# Designing a minibinder for a DUF4189 domain-containing protein

Target, a DUF4189 domain-containing protein from Pseudomonadota: MRESRYGAVAVYFTNGLWDSRKMFASVHGINSVQRARQMALQACNRKSGRTCKIYFDYGNQCASVVMGQSSQGLEGFPGLSTQRGQAALDAMQKCLAANAKGCEFVMQEECSLPIY

Starting binder: MSEKLKKFLKEIKDRFEREGLPSYKSFKSFTRSFSRFIFREIEKTDFSKKEKLEIWKAYLEYWVPLLEKIEKKDGEGGYSDNDDDDDNDYYYYA

Modelled complex:
Amino acid sequence: MRESRYGAVAVYFTNGLWDSRKMFASVHGINSVQRARQMALQACNRKSGRTCKIYFDYGNQCASVVMGQSSQGLEGFPGLSTQRGQAALDAMQKCLAANAKGCEFVMQEECSLPIY
Amino acid sequence: MSEKLKKFLKEIKDRFEREGLPSYKSFKSFTRSFSRFIFREIEKTDFSKKEKLEIWKAYLEYWVPLLEKIEKKDGEGGYSDNDDDDDNDYYYYA
Repeated sequence: MRESRYGAVAVYFTNGLWDSRKMFASVHGINSVQRARQMALQACNRKSGRTCKIYFDYGNQCASVVMGQSSQGLEGFPGLSTQRGQAALDAMQKCLAANAKGCEFVMQEECSLPIY
Repeated sequence: MSEKLKKFLKEIKDRFEREGLPSYKSFKSFTRSFSRFIFREIEKTDFSKKEKLEIWKAYLEYWVPLLEKIEKKDGEGGYSDNDDDDDNDYYYYA
């Protein structure tokens, strides 16, 4: 029987931009999306001392986040894919395509792939 | 520079294949260090967006097979607990 797995990323935003590269938390491989979201928020709130928001959640996929400095500030660029390596590549491609400076993985790749 | 990085990544992959694969936790820590190293090397260059992406793609092409082998080993060797409570948050500091 296929068992779904979930992940979530929480971030502290200021004016819709990442406050810093430190102000996030992620979890993966959780058997409930609600629990993944709760765990990510709790971790982000604890680490930041602020009220974080869910950046995104995902299921049965790999996820990546690249950050870069755009003309508007510090931005995150997420990537999602069922294929390992592709989420990371997609996230990096988005950052470079946006002409952001200093594109670097914040979260290179975490996978929440189903269990069979 | 990209050729130097490709050679370096290949040597690490070959060494792991010869001497035994690390645990999943050790591999994650190594991954963080390596992606930071590649980033810093790229920042020293005037590479185009296309060239930067080619370097990251080459890195990931070596990285994914290693990860898959490590996950197969650890999954067969017995995580007693799966990843439902992996609280290993990713910090990135500037």

All structures and binding effects described here are computer predictions, not measurements.

## The helical face and the binder's strand

Would F39H/L60F/Y92W tighten or loosen the starting binder's grip on the target?

Prediction: Loosen it. In the binder's second helix, His39 keeps Phe39's packing against target Gly102 and Glu104 but meets Cys103 through a backbone hydrogen bond. In the third helix, Leu60 lies against target Ala88 and Leu89, whereas the larger Phe60 leaves Leu89 for Phe105 and Gln108. Neither Tyr92 nor Trp92 makes steady contact.

The binder shifts, losing packing on target Arg84 and Glu109 and bringing its Arg36 near the like-charged target Arg21. That rearrangement may explain the loss, though no single replacement can be blamed. The starting binder remains the reference, meaning the best design so far.

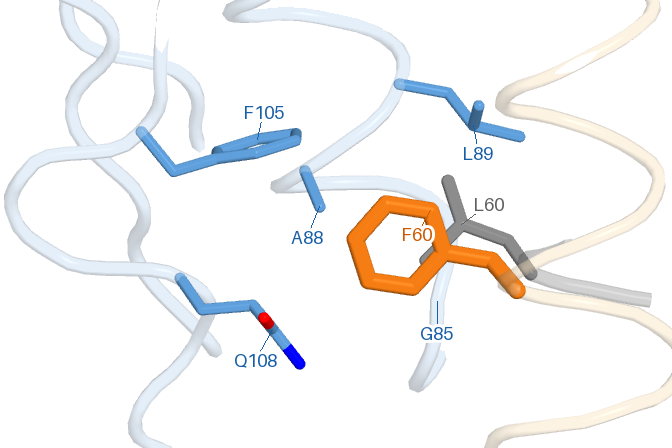
L60F near target Ala88, Leu89, Phe105 and Gln108, with the old side chain in gray, the new one in orange and target residues in blue. Dashes in these pictures mark polar contacts in a single prediction; the text follows the consensus of the predictions, so the two can differ.

How does D89F compare with the reference?

Prediction: It probably outperforms it. Asp89, on the binder's strand, packs only against target Lys47. Phe89 keeps that contact and spreads across Met23, Phe24, Ala25 and Ser48, where a target strand meets a helix. An aromatic ring likely suits this partly nonpolar site better than a small, charged carboxylate that is costly to strip of water.

The pose also adjusts. Binder Asn88 and Tyr90 form backbone hydrogen bonds with target Ser26 and Phe24, as paired strands do, and Tyr90 settles against Val106. Binder Arg36 gives up its packing on target Glu104. D89F is carried forward into the new reference.

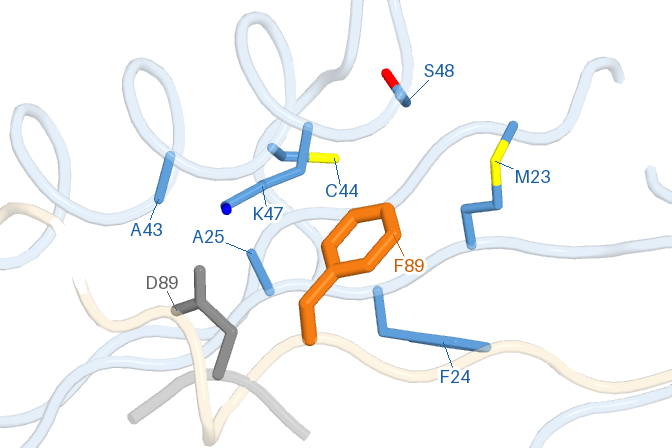
D89F among target Met23, Phe24, Ala25, Lys47 and Ser48.

Is L53H/W56Q/E71Y worth making?

Prediction: Probably not; binding is expected to fall sharply. All three positions lie on the binder's third helix. In the reference, Leu53 rests on target Met92, Gln93 and Leu96, Trp56 covers Met92 and Phe105, and Glu71 forms a salt bridge with Arg84.

The variant cannot be placed reliably on the target, so its contacts are unknown. Putting polar groups on a nonpolar patch while removing a charge pair is a plausible cause, but the effects cannot be separated.

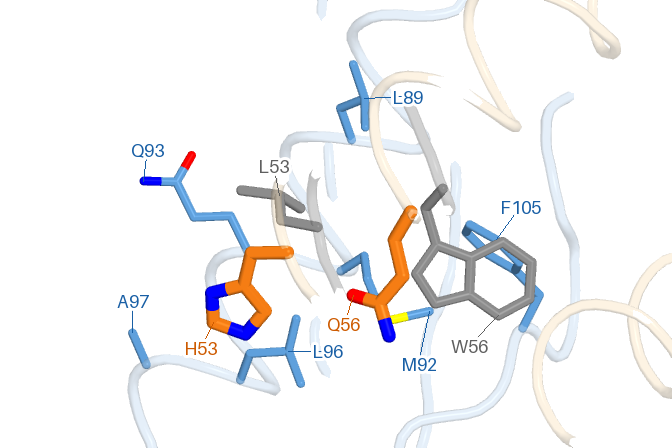
L53H and W56Q near target Met92, Gln93, Leu96 and Phe105, with the variant laid onto the earlier design's pose.

## Around target Gln108

Is Y59F expected to increase affinity for the target?

Prediction: No; a decrease is expected. Tyr59, on the binder's third helix, both packs against target Gln108 and hydrogen-bonds to it. Phe59 lacks only the hydroxyl, yet has no lasting contact with the target.

Binding is predicted to weaken even though binder Ser35 gains a hydrogen bond to Gln108 and binder Glu68 a salt bridge to target Arg84. This suggests that the hydroxyl matters both as a bonding partner and for holding the ring in place.

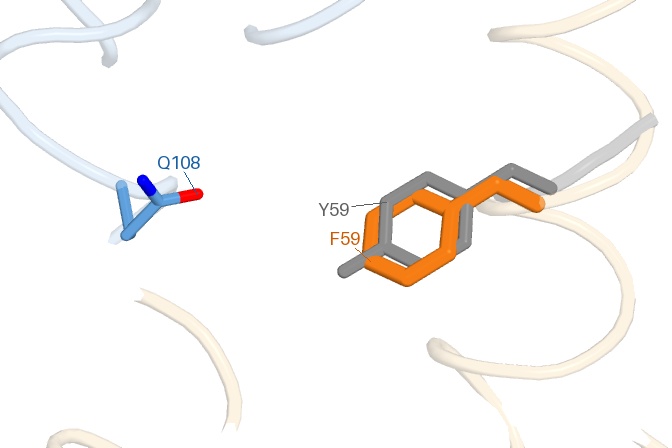
Y59F beside target Gln108.

Does the T31A/W63R/D81Y variant show enhanced affinity over the reference?

Prediction: No, it looks comparable. On the binder's second helix, Thr31 packs against target Gln108, while Ala31 reaches it through a backbone hydrogen bond. On the third, Arg63 exchanges Trp63's packing on target Glu109 for a hydrogen bond to Gln108. In a binder loop, Tyr81 lies against target Val27 and Met39, where Asp81 has no steady partner.

Binder Ser35, Arg36 and Glu68 also gain contacts. The contacts do not explain why these additions bring no predicted benefit, and the variant is set aside.

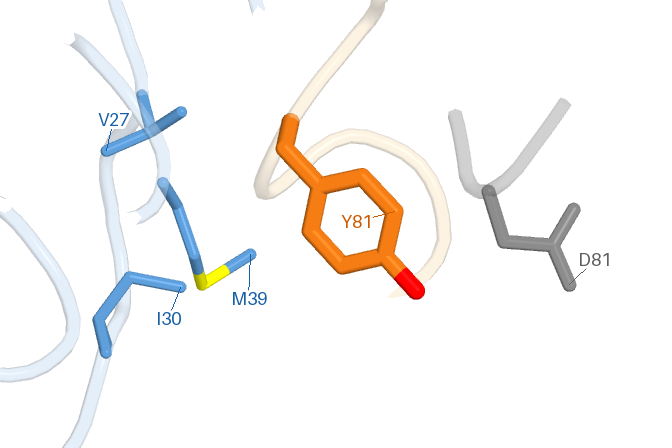
D81Y near target Val27, Ile30 and Met39, with the old binder laid onto the new pose.

Would K52I/W63R/Y91E disrupt binding to the target?

Prediction: No, binding is predicted to strengthen. Ile52, on the binder's third helix, packs against target Leu96 as Lys52 does, but offers it a wholly nonpolar side chain. Arg63 replaces tryptophan's packing with hydrogen bonds to target Gln108 and the backbone of Glu109. On the binder's strand, Glu91 keeps Tyr91's contact with target Met23 but not with Arg21.

Binder Thr31 switches from packing on Gln108 to a backbone hydrogen bond, and Ser35 bonds to Gln108 too. Binder Lys49 gains a bond to the backbone of target Leu96, while Phe89 loses touch with target Ala25. The richer polar network may help, but W63R also appears in the preceding, neutral variant, and no replacement is isolated here. All three join D89F in the reference.

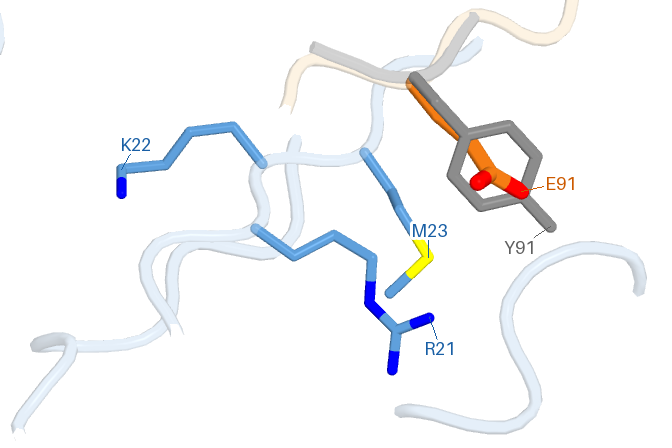
Y91E alongside target Arg21, Lys22 and Met23.

## The strand's outer positions and their surroundings

Would Y93D tighten or loosen the grip on the target?

Prediction: Neither, likely. Tyr93, near the binder's C-terminus, packs against target Arg21. The shorter Asp93 only grazes it, forming no salt bridge despite its opposite charge, and binder Ala94 loses its packing on target Ser20. These contacts at the end of the strand seem to contribute little. Tyr93 stays.

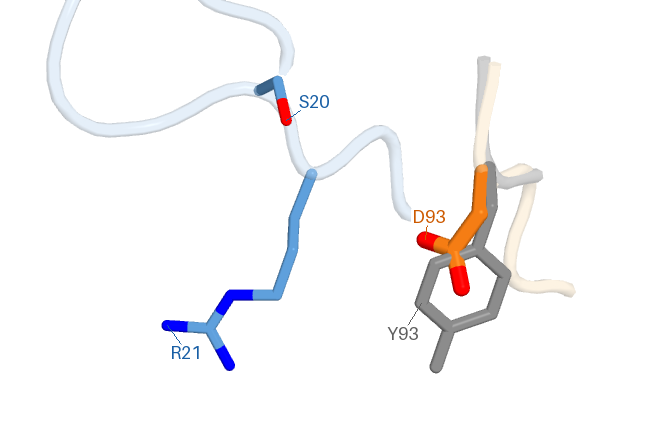
Y93D near target Ser20 and Arg21.

How does E91Q measure up against the reference?

Prediction: It probably matches it. Glutamine is similar in size to glutamate and packs against target Met23 as before, so the negative charge at binder position 91 appears dispensable. A salt bridge arises elsewhere, between binder Asp84 and target Arg46, with no net gain predicted. Glu91 stays.

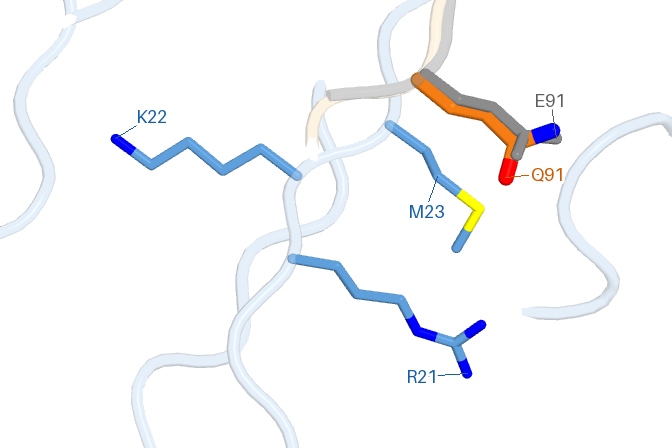
E91Q next to target Arg21, Lys22 and Met23.

Is there a case for Y59H/R63K/Y93M?

Prediction: Probably not; binding is predicted to fall. Binder His59 retains the hydrogen bond to target Gln108 but lacks tyrosine's packing. Lys63 also bonds to Gln108, but loses arginine's link to the backbone of target Glu109. Met93 packs against target Arg21 as Tyr93 does.

Binder Thr31 loses its backbone bond to Gln108, and Ala94 its contact with target Ser20. Since position 93 tolerates aspartate, the thinner network around Gln108 is the likelier cause, although positions 59 and 63 cannot be told apart here.

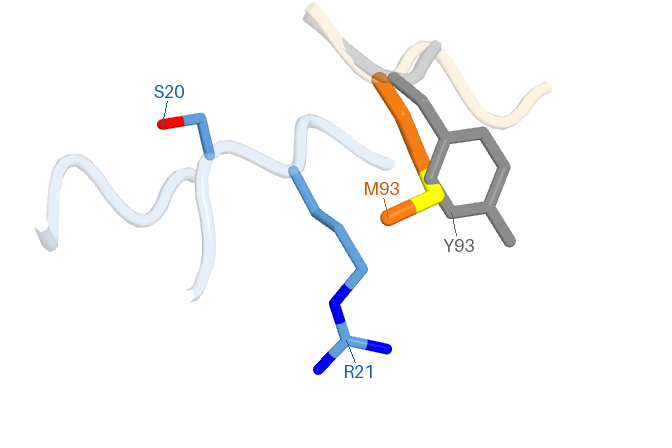
Y93M near target Ser20 and Arg21.

## The binder's second helix

Is E43N expected to raise the binder's affinity?

Prediction: No; no change is expected. Binder Glu43 only brushes target Gly102, and the shorter, neutral Asn43 makes no steady contact. With so little interaction to lose, this position probably lies outside the working interface. Glu43 is retained.

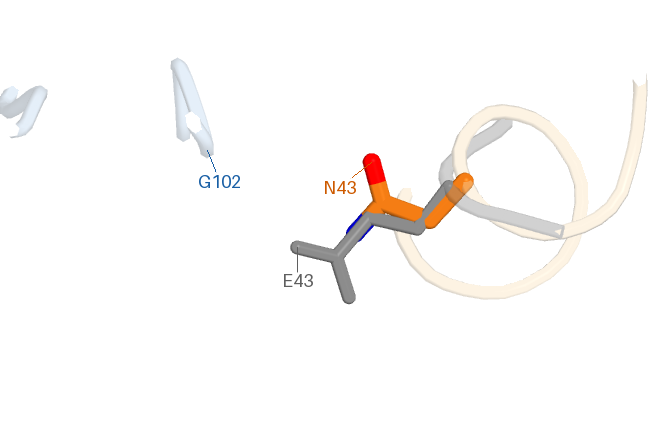
E43N near target Gly102.

Does the R36I variant bind more strongly than the reference?

Prediction: No, about equally. Binder Arg36 packs against target Glu104 and forms a salt bridge with it. Ile36 does neither, and binder Ala94 also slips off target Ser20. A salt bridge can be worth little when water competes for both charges, which may be the case here. The reference keeps Arg36.

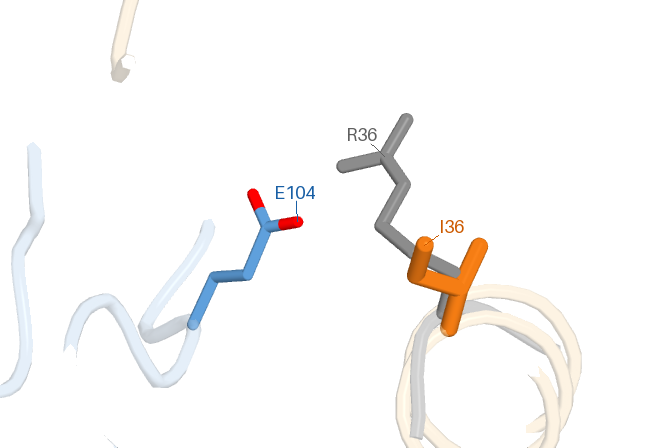
R36I opposite target Glu104.

## The binder's loop, strand and third helix

Would N82L/D84E/E91D disturb binding?

Prediction: No, binding looks undisturbed. In the binder's loop, Leu82 adds packing on target Met39 and a backbone hydrogen bond to Arg46, where Asn82 has no steady contact. Position 84 remains unengaged as either aspartate or glutamate. On the strand, Asp91 keeps Glu91's contact with target Met23 and adds a salt bridge to Arg21.

Despite these additions, no gain is predicted, and none of the replacements is kept.

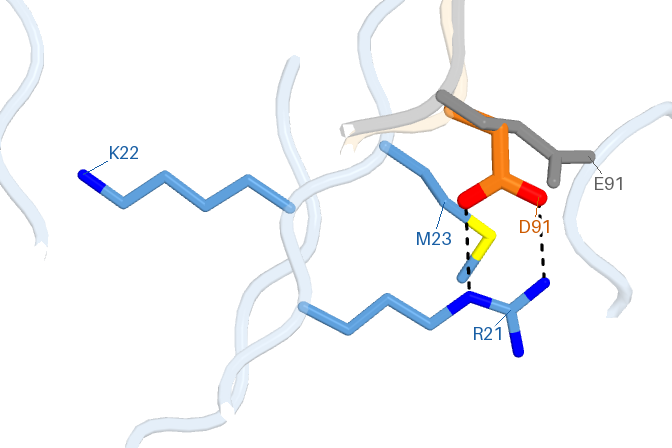
E91D beside target Arg21, Lys22 and Met23.

Would Y59T/R63K/Y92M make the grip tighter or looser?

Prediction: Looser. Binder Thr59 has a hydroxyl but is apparently too short to reach target Gln108, losing both tyrosine's bond and its packing. Lys63 again bonds to Gln108 without reaching the backbone of target Glu109, and binder Thr31 again loses its bond to Gln108.

On the strand, Met92 preserves Tyr92's backbone pairing with target Lys22 and its packing on Met67 and Val106, but misses Leu74. Any of these losses could contribute, and the outcome agrees with the earlier sensitivity of position 59.

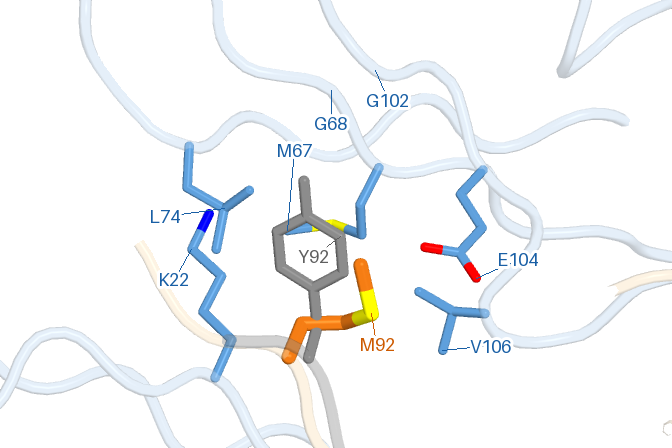
Y92M among target Lys22, Met67, Leu74 and Val106.

How does T31Y/D81I/F89D fare against the reference?

Prediction: It probably underperforms it. Binder Tyr31 keeps Thr31's backbone bond to target Gln108. In the loop, Ile81 packs against target Val27 and Met39, whereas Asp81 merely skims Met39. Returning position 89 to aspartate removes phenylalanine's contacts with target Met23, Phe24, Lys47 and Ser48.

The pose moves. Binder Arg63 and Tyr79 gain packing, while Tyr59, Gly77 and Ser80 lose interactions. Given the predicted benefit of D89F alone, its reversal is the likeliest cause, and the extra loop packing does not make up the loss.

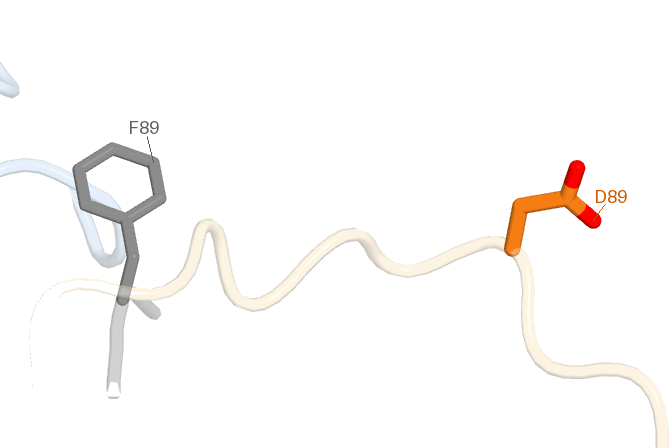
F89D, with the old binder laid onto the new pose and no target residue close enough to be drawn.

Is K49E/L53M/D84K worthwhile?

Prediction: Not for binding; no change is expected. On the binder's third helix, Glu49 still packs against target Leu96 but loses lysine's hydrogen bonds to Asn99 and the Leu96 backbone. Met53 keeps leucine's contacts with target Met92, Gln93 and Leu96 and extends to Leu89. Lys84, like Asp84, finds no lasting partner.

Methionine plausibly fits because it preserves the nonpolar character of position 53, though small gains and losses could be cancelling. The reference is unchanged.

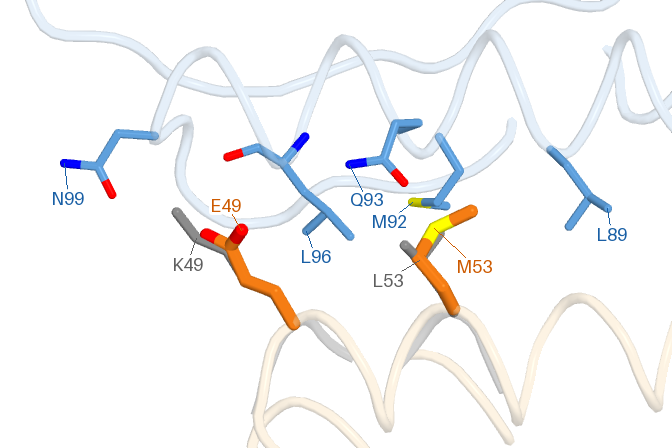
L53M and K49E near target Leu89, Met92, Gln93, Leu96 and Asn99.

Is E68Q/N82M/A94T expected to increase affinity?

Prediction: No; it is expected to stay about the same. Gln68, on the binder's third helix, keeps glutamate's packing against target Arg84 but cannot form its salt bridge. In the loop, Met82 reaches target Met39, which Asn82 does not steadily touch. At the terminus, Thr94 keeps alanine's contact with target Leu74 and trades packing on Ser20 for a backbone hydrogen bond. These exchanges may be minor or may offset one another, and they are not carried forward.

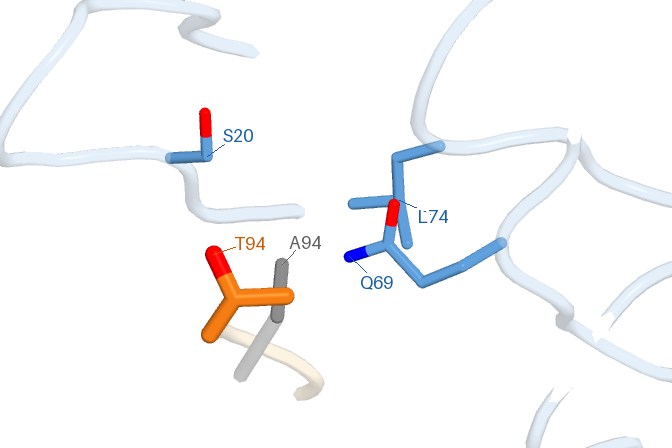
A94T near target Ser20, Gln69 and Leu74.

Does the R63P variant show enhanced affinity over the reference?

Prediction: No, it is greatly diminished. Binder Pro63 has no steady target contact, so arginine's hydrogen bonds to target Gln108 and the Glu109 backbone disappear. Binder Thr31 and Gly77 also lose their backbone bonds to target Gln108 and His28.

Proline lacks the backbone NH needed for regular helical bonding. The size of the predicted loss may therefore reflect strain in the binder's third helix as well as the missing side-chain bonds.

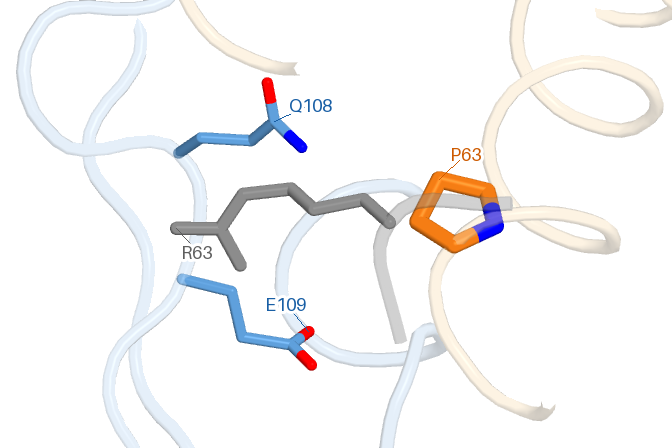
R63P beside target Gln108 and Glu109.

## What the predictions favor

The best design carries K52I/W63R/D89F/Y91E. It has a confidently modelled interface and is predicted to bind far better than the starting binder.

Final binder: MSEKLKKFLKEIKDRFEREGLPSYKSFKSFTRSFSRFIFREIEKTDFSKKEILEIWKAYLEYRVPLLEKIEKKDGEGGYSDNDDDDDNFYEYYA

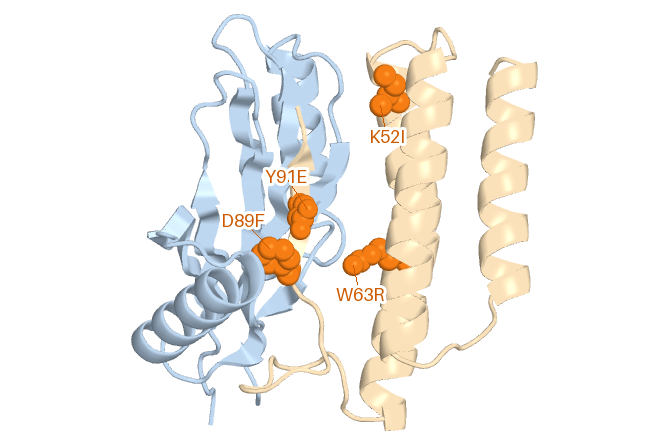
The whole final complex, with the target in pale blue, the binder in pale orange and side chains that differ from the start as orange spheres.

The predictions favor a binder that engages both the target's strand edge and its helical face. At the edge, Phe89 supplies a nonpolar ring against target Met23, Phe24, Lys47 and Ser48. Binder Asn88, Tyr90 and Tyr92 pair their backbones with the target, and both tyrosines pack against nonpolar residues, including target Val106.

On the helical face, the favored design places hydrophobic Ile52, Leu53, Trp56 and Leu60 over target Ala88, Leu89, Met92, Leu96 and Phe105, although none is tested alone. Methionine appears acceptable at position 53. Around target Gln108, the predictions favor side chains with reach and hydrogen-bonding ability: Tyr59 with its hydroxyl, and Arg63, which also reaches the backbone of target Glu109.

Binder positions 36, 43, 91 and 93 tolerate the single replacements tried, and variants with extra loop packing at 81 or 82 show no predicted gain. The predictions argue against aspartate at 89, removing the hydroxyl at 59 and proline at 63. More tentatively, they disfavor lysine at 63 and polar replacements at 53 and 56, which are only tried in combinations.